# Designing a minibinder against an ATP-dependent RNA helicase

The target is a eukaryotic ATP-dependent RNA helicase, possibly just one domain of it.

Target sequence: REASMKEHGGPEGMDPDGVIESNWNEIVDNFDDMNLKESLLRGIYAYGFEKPSAIQQRAIIPCIKGYDVIAQAQSGTGKTATFAISILQQLEIEFKETQALVLAPTRELAQQIQKVILALGDYMGATCHACIGGTNVRNEMQKLQAEAPHIVVGTPGRVFDMLNRRYLCKYYSLLVYSFNDFFFSKIL

Starting minibinder: MNEITIFLDNGQEVTVPADASDEEIEAVFDQGDEVPDAIIGKGLNGETRARLMRLLRRKKERRAQ

Computed backbone of the complex, before any changes:
Amino acid sequence: REASMKEHGGPEGMDPDGVIESNWNEIVDNFDDMNLKESLLRGIYAYGFEKPSAIQQRAIIPCIKGYDVIAQAQSGTGKTATFAISILQQLEIEFKETQALVLAPTRELAQQIQKVILALGDYMGATCHACIGGTNVRNEMQKLQAEAPHIVVGTPGRVFDMLNRRYLCKYYSLLVYSFNDFFFSKIL
Amino acid sequence: MNEITIFLDNGQEVTVPADASDEEIEAVFDQGDEVPDAIIGKGLNGETRARLMRLLRRKKERRAQ
Repeated sequence: REASMKEHGGPEGMDPDGVIESNWNEIVDNFDDMNLKESLLRGIYAYGFEKPSAIQQRAIIPCIKGYDVIAQAQSGTGKTATFAISILQQLEIEFKETQALVLAPTRELAQQIQKVILALGDYMGATCHACIGGTNVRNEMQKLQAEAPHIVVGTPGRVFDMLNRRYLCKYYSLLVYSFNDFFFSKIL
Repeated sequence: MNEITIFLDNGQEVTVPADASDEEIEAVFDQGDEVPDAIIGKGLNGETRARLMRLLRRKKERRAQ
């Protein structure tokens, strides 16, 4: 299969030497054309996706390529999957360390995000812990150390508390913040 | 140096400096009917991110009225 890369009338991809395309902004209308890990692609199709939604077509590749992305998606239309796919694609599965941190404004949203991440990442062996409070901080620390999750999703207060106490490693290189109809993605 | 690209709901892409004024960014937002689909940049610091999110919220609020 040949990747369908289309240049829009935006910035021309002419670099001085290295030919780094600016085609990160191309709309890609098929998951098969996003150069995803095979195990992730299996998870996407097993989850029931057939074609990427409008926001997924626009935002997944810039997230994967490390751009700072602020994107809109109405709830239930692919917002969570957009950044979940981006996170999962960037994981080094063999590393048993937290590599991505997702902040959500409510416990309910954090748990929903965790479920989507786990479903999409099932064939990869991706692990995700919901850091949402309601438990003793020491007990949660022990759980984090025992699980050594690739991804932590949680509410800001509990997550920052765990970071400040050094119960959660500051090794993560990917930060996602989800709120309302927007998310923000940044590689640190 | 630091630029952002604003992807409008009408398919247009507009690139401006990340330090463009609030009025300039909102004028770009207003070239579309709805809230922009995305804003993409490199190396955006926390202050710039917060400002862009505030401007997006402002556009959404105007749109809802």

All structures and effects on binding described here are computed rather than measured, so they may be mistaken.

## The loop leading into the second helix

The first candidate, K42R, ranks level with the starting design, which remains the template, the best design so far. In this binder loop, lysine and arginine both rest against the target's Tyr67. Each offers a long, positively charged side chain, which probably makes them interchangeable here.

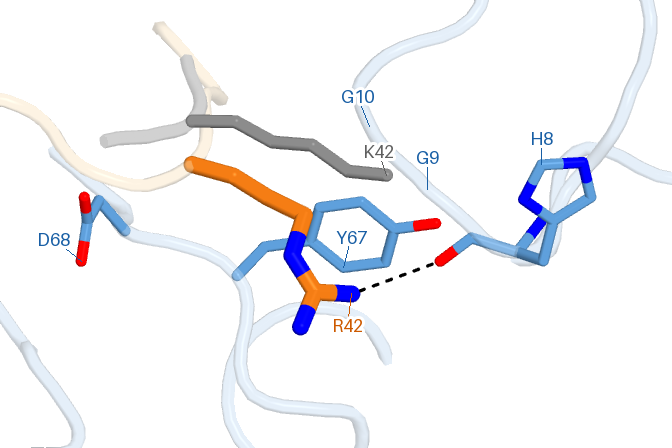
K42R near target Tyr67 and Asp68, with the old side chain in gray, the new one in orange and target residues in blue. Each close-up shows one of several predicted models, with close polar atoms joined by dashes; the text counts only contacts that most of the models share.

G46D is expected to help binding and becomes the template. Neither residue makes steady contact with the target, and the binder's Val35 stops packing against target Gln72, so the contacts do not explain the gain. Position 46 lies early in the binder's second helix, which aspartate may stabilize better than flexible glycine.

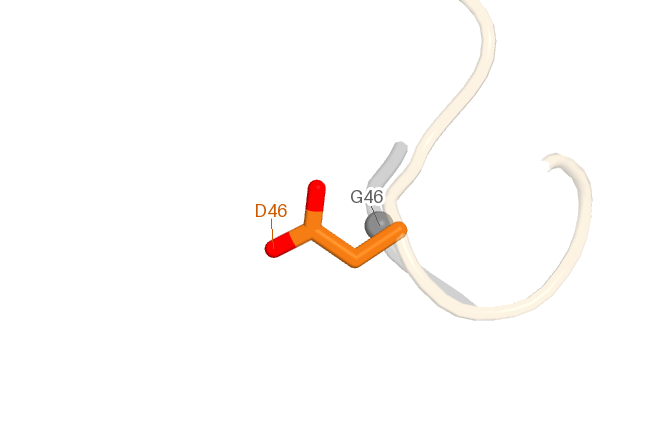
G46D, with no target residue close enough to be drawn.

## The third strand and its surroundings

With D37L, the modelled interface improves, and the replacement is carried forward. Position 37, in the binder's third strand, keeps its backbone hydrogen bond to target Gln72, while the leucine adds packing against target Ile55. A nonpolar side chain plausibly suits that neighbor better than a charged carboxylate, which is costly to withdraw from water.

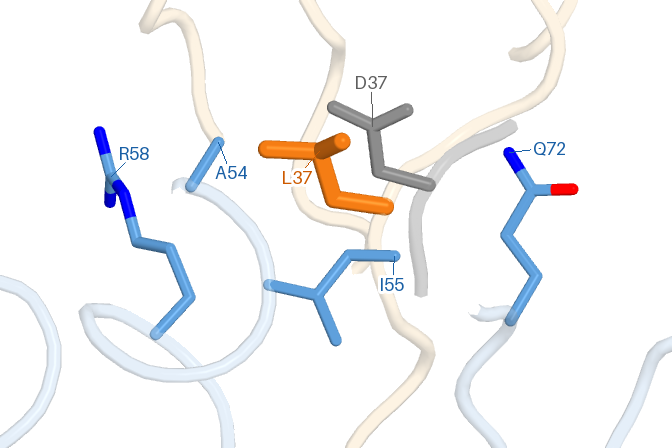
D37L beside target Ala54, Ile55, Arg58 and Gln72.

The next candidate combines I40V and L44K. It ranks far lower and is set aside, with no reliable placement on the target. In the template, Ile40 of the third strand nestles among the target's Trp24, Pro62, Tyr67 and Val69, while Leu44 in the following loop touches target Asp68 and hydrogen-bonds to it through the backbone. Shortening the first side chain or charging the second could be responsible.

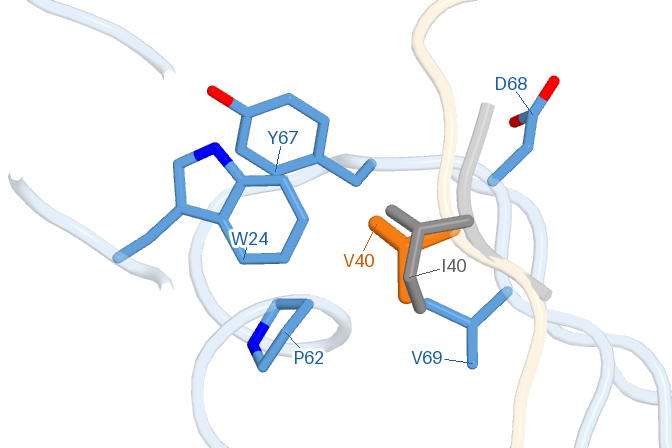
I40V among target Trp24, Pro62, Tyr67, Asp68 and Val69.

L44Q together with L56S is expected to hurt greatly, so the template stays. The binder's Leu44 had lain against target Asp68, and its Leu56, in the second helix, against target Phe182. With both leucines made polar, the model finds no convincing binding arrangement. Lost hydrophobic packing is a reasonable explanation, though neither replacement is isolated.

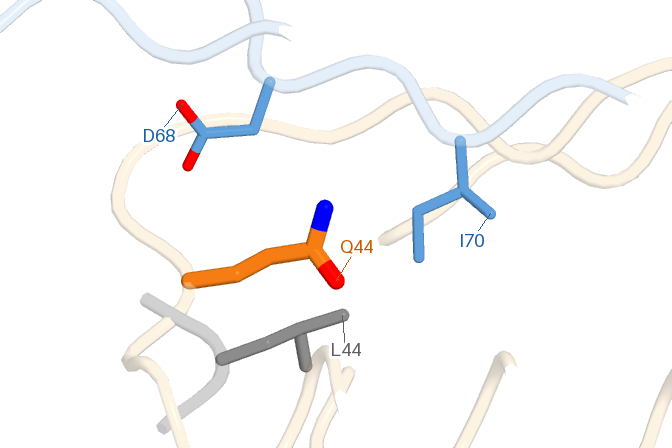
L44Q near target Asp68 and Ile70.

Under P36G the modelled interface deteriorates severely, and the proline is retained. Pro36, in the loop just before the binder's third strand, makes a backbone hydrogen bond to target Gln72, whereas the glycine variant cannot be positioned with confidence. Glycine has the same backbone carbonyl but much more freedom, suggesting that proline's rigidity holds the approach to the strand in shape.

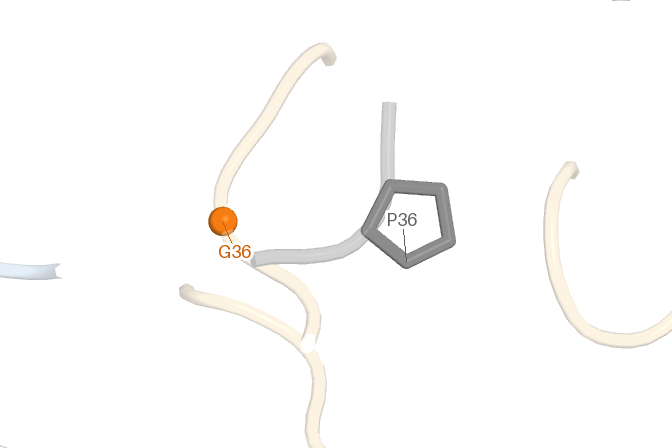
P36G laid onto the earlier design's pose, with no target residue near enough to be drawn.

Pairing G41Y with K60N gives a candidate that ranks far lower and is dropped. Tyr41 keeps the strand's backbone bond to target Asp68 and adds packing on Asp68 and Ile70. Asn60, in the second helix, trades lysine's salt bridge with target Asp181 for a hydrogen bond to Gln72. Elsewhere, binder Val35 and Gly43 lose backbone bonds to the target, and Leu37 leaves Ile55. The bulky ring may disturb the strand's fit, although the lost charge could also contribute.

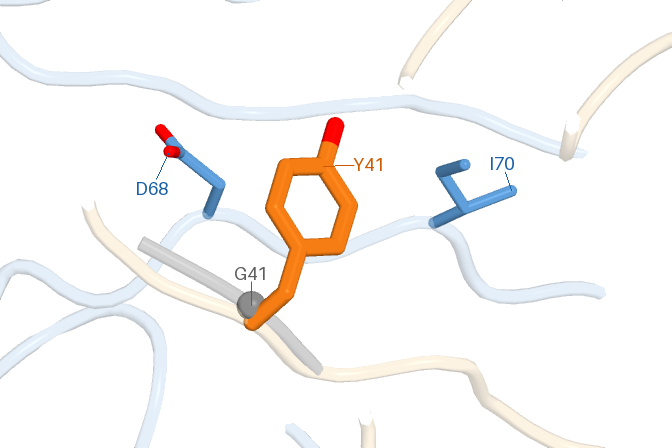
G41Y beside target Asp68 and Ile70.

## The second helix and the strand beside it

L52M is expected to hurt, and the template keeps its leucine. Both side chains reach from the binder's second helix to target Ile70, so the contacts alone give no reason. Branched leucine may fit the space more snugly than flexible methionine.

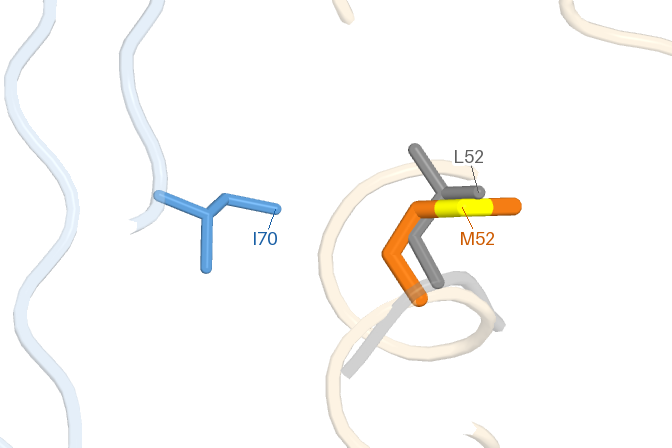
L52M against target Ile70.

L37V leaves the ranking essentially unchanged, and Leu37 stays. Valine preserves the packing on target Ile55 and the backbone bond to Gln72, although binder Glu13 loses its hydrogen bond to target Asn25. This strand position appears to want a nonpolar side chain while allowing some variation in size.

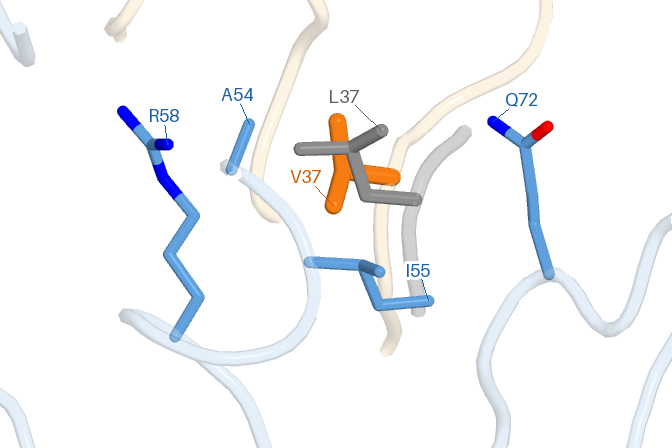
L37V beside target Ala54, Ile55, Arg58 and Gln72.

When L56R and K60Q are introduced together, the modelled interface deteriorates sharply, and neither is kept. Arg56 still touches target Phe182 and adds a salt bridge and a hydrogen bond to Asp181, while Gln60 has a hydrogen bond to that aspartate in place of lysine's salt bridge. However, the binder shifts, and its Val35 and Pro36 lose their backbone bonds to target Gln72. The new polar contacts may come at the expense of the overall fit.

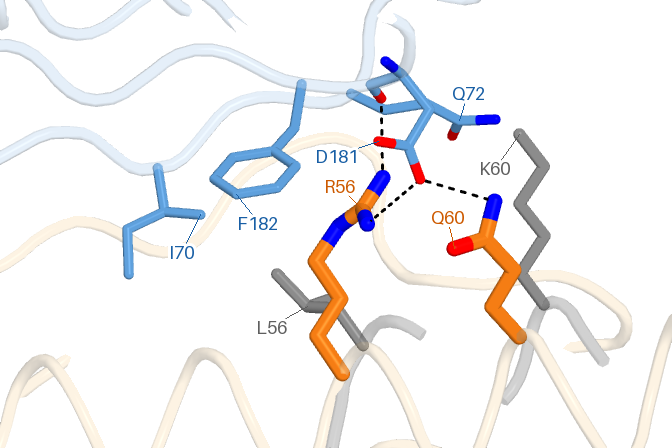
L56R and K60Q near target Ile70, Gln72, Asp181 and Phe182.

The candidate carrying K42R and L56A ranks lower, leaving the template in place. Arg42 lies on target Tyr67 as lysine did, and Ala56 still reaches target Phe182. Since K42R alone made little difference earlier, L56A is the likelier cause: a methyl group covers much less of an aromatic ring than leucine does.

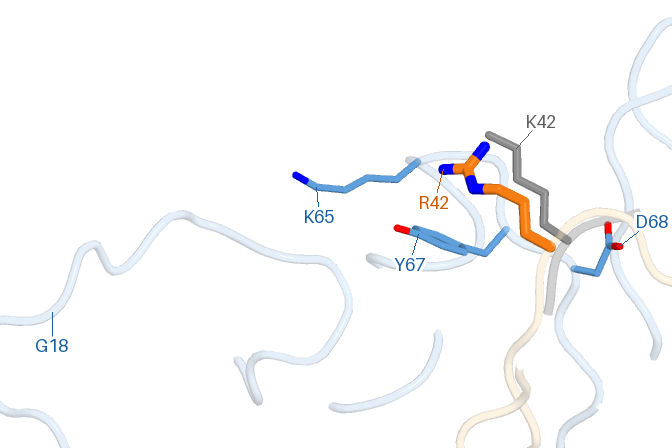
K42R with target Gly18, Lys65, Tyr67 and Asp68.

## The first strand, the loop and the helix face

F7Y with K42E is expected to hurt and is not adopted. In the binder's first strand, Phe7 packs against the target's Trp24, Asn25 and Arg58. Tyrosine loses the Trp24 contact but gains a hydrogen bond to the Asn25 backbone. Glu42 still touches target Tyr67, yet brings a negative charge near Asp68. That repulsion is a possible cause, but the two effects cannot be separated.

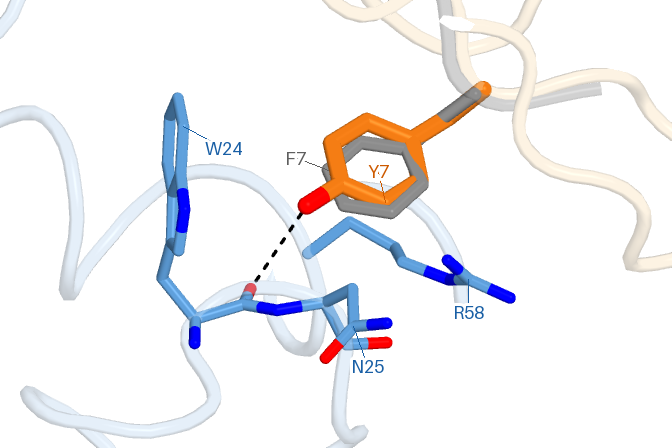
F7Y beside target Trp24, Asn25 and Arg58.

Combining F7V and M53I produces a candidate that ranks far higher and becomes the template. Val7 keeps only the contact with target Arg58, while Ile53, in the second helix, stays on target Ile70 and leaves Phe179. Binder Arg57 now packs on target Phe182 and forms a salt bridge with Asp181, as Lys60 loses its own, and binder Ile40 comes away from target Val69. The more compact side chains may let the binder settle more favorably, though neither can take sole credit. Evidently position 7 need not touch Trp24.

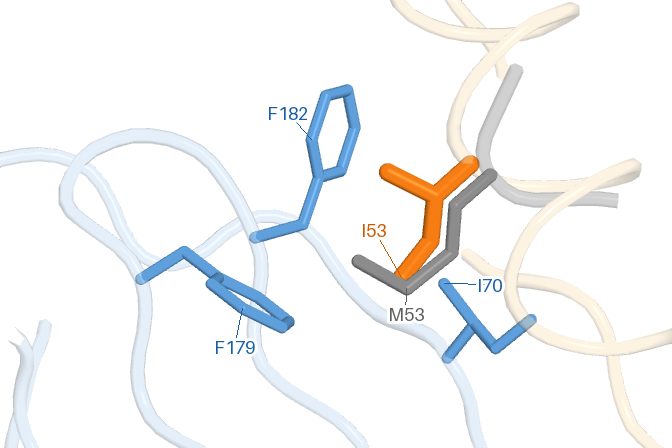
M53I near target Ile70, Phe179 and Phe182.

The modelled interface improves with E3L and R49A, and both are carried forward. Position 3, in the first strand, has no steady target contact before or after. In the second helix, Ala49 touches target Phe184 as arginine did. Binder Leu44 now packs on that ring too, and binder Asp46 lies against target Tyr177 and hydrogen-bonds to it. Removing the long arginine may let these neighbors approach, although Leu3 could also help through the binder's own fold.

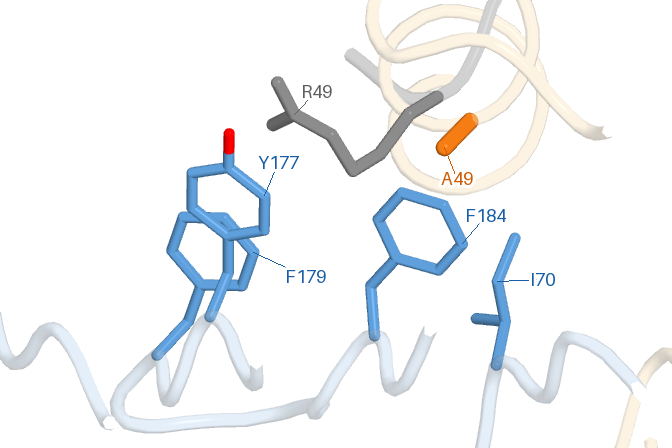
R49A near target Ile70, Tyr177, Phe179 and Phe184.

## The region around target Gln72 and Arg58

P36N plus A38S ranks far lower, and the template is unchanged. Asn36 lacks proline's backbone bond to target Gln72 and only grazes that region. Ser38, in the third strand, gives up alanine's packing on target Ala71 for glancing contacts. The binder shifts: its Asp9 gains a backbone bond to target Arg58 and its Lys60 regains the Asp181 salt bridge, but its Val7 and Glu13 leave Arg58 and its Val35 leaves Phe182. This fits the earlier suggestion that proline's rigidity matters, though a polar serine may also be unwelcome against Ala71.

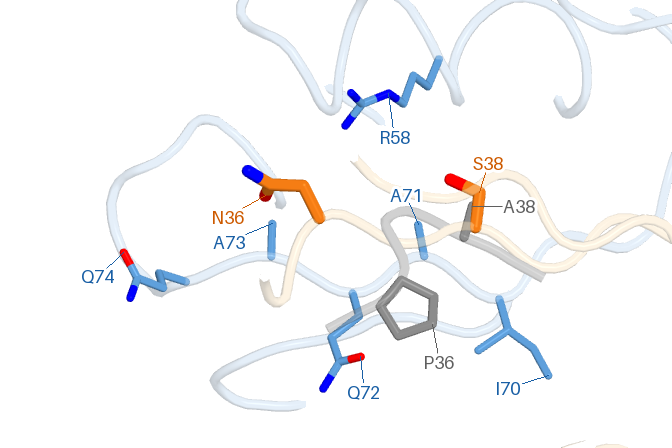
P36N and A38S near target Arg58, Ile70, Ala71 and Gln72.

G11W and V35T together are expected to hurt and are discarded. In the binder's second strand, Gly11 only brushes target Arg58, whereas tryptophan packs on Arg58 and Ala54. Thr35, in the loop, keeps the backbone bond to target Gln72 and the contact with Phe182, but no longer packs on Gln72. Binder Glu13 also loses its packing on target Asn25. Tryptophan might strain a backbone suited to glycine, or threonine's hydroxyl might sit poorly by Phe182.

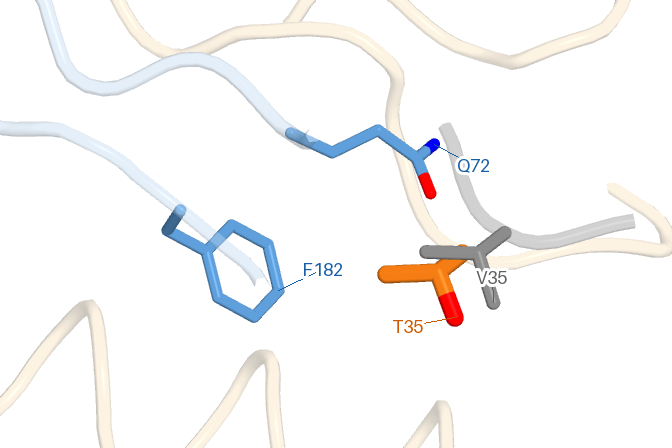
V35T beside target Gln72 and Phe182.

## The whole complex

The best design is the template reached with E3L and R49A, which also carries F7V, D37L, G46D and M53I. It ranks far higher than the starting design, and its interface is predicted with confidence.

Final minibinder: MNLITIVLDNGQEVTVPADASDEEIEAVFDQGDEVPLAIIGKGLNDETAARLIRLLRRKKERRAQ

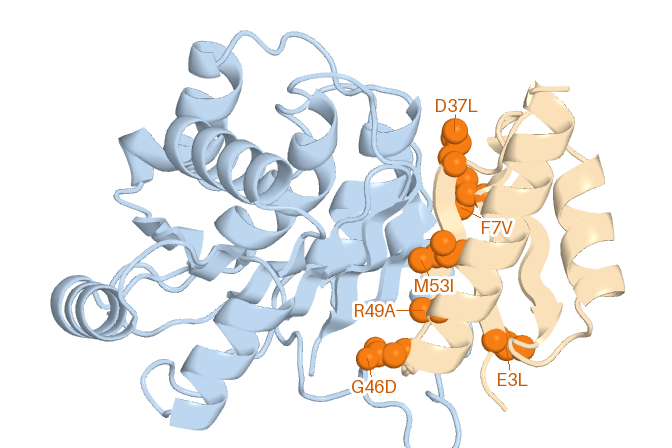
The final complex, with the target in pale blue, the binder in pale orange and side chains that differ from the start as orange spheres.

## What this target wants

The predictions favor a binder strand paired with the target's strand, with backbone bonds from binder positions 37, 39 and 41 to target Gln72, Ile70 and Asp68. Proline at 36 supports the approach. Leucine or valine suits position 37 against target Ile55. The best design also keeps small residues at 38 and 41, and Ile40 against target Trp24, Pro62 and Tyr67, though these are changed only in pairs.

On the loop and helix, the models favor a nonpolar face: binder Leu44 and Ala49 against target Phe184, Leu52 against Ile70, Ile53 against Ile70 and Phe179, and Leu56 against Phe182. Charged residues border it, with binder Asp46 reaching target Tyr177 and Lys186, and binder Arg57 pairing with target Asp181. Lysine or arginine serves at 42. Near target Arg58, compact Val7 and the salt bridge from binder Glu13 belong to the favored arrangement.

The predictions argue against replacing Pro36 or putting methionine at 52. With less certainty, they discourage polar residues at 44, small or polar ones at 56, and a large ring at 41. Added contacts are not expected to pay when they come with the loss of backbone bonds around the paired strand.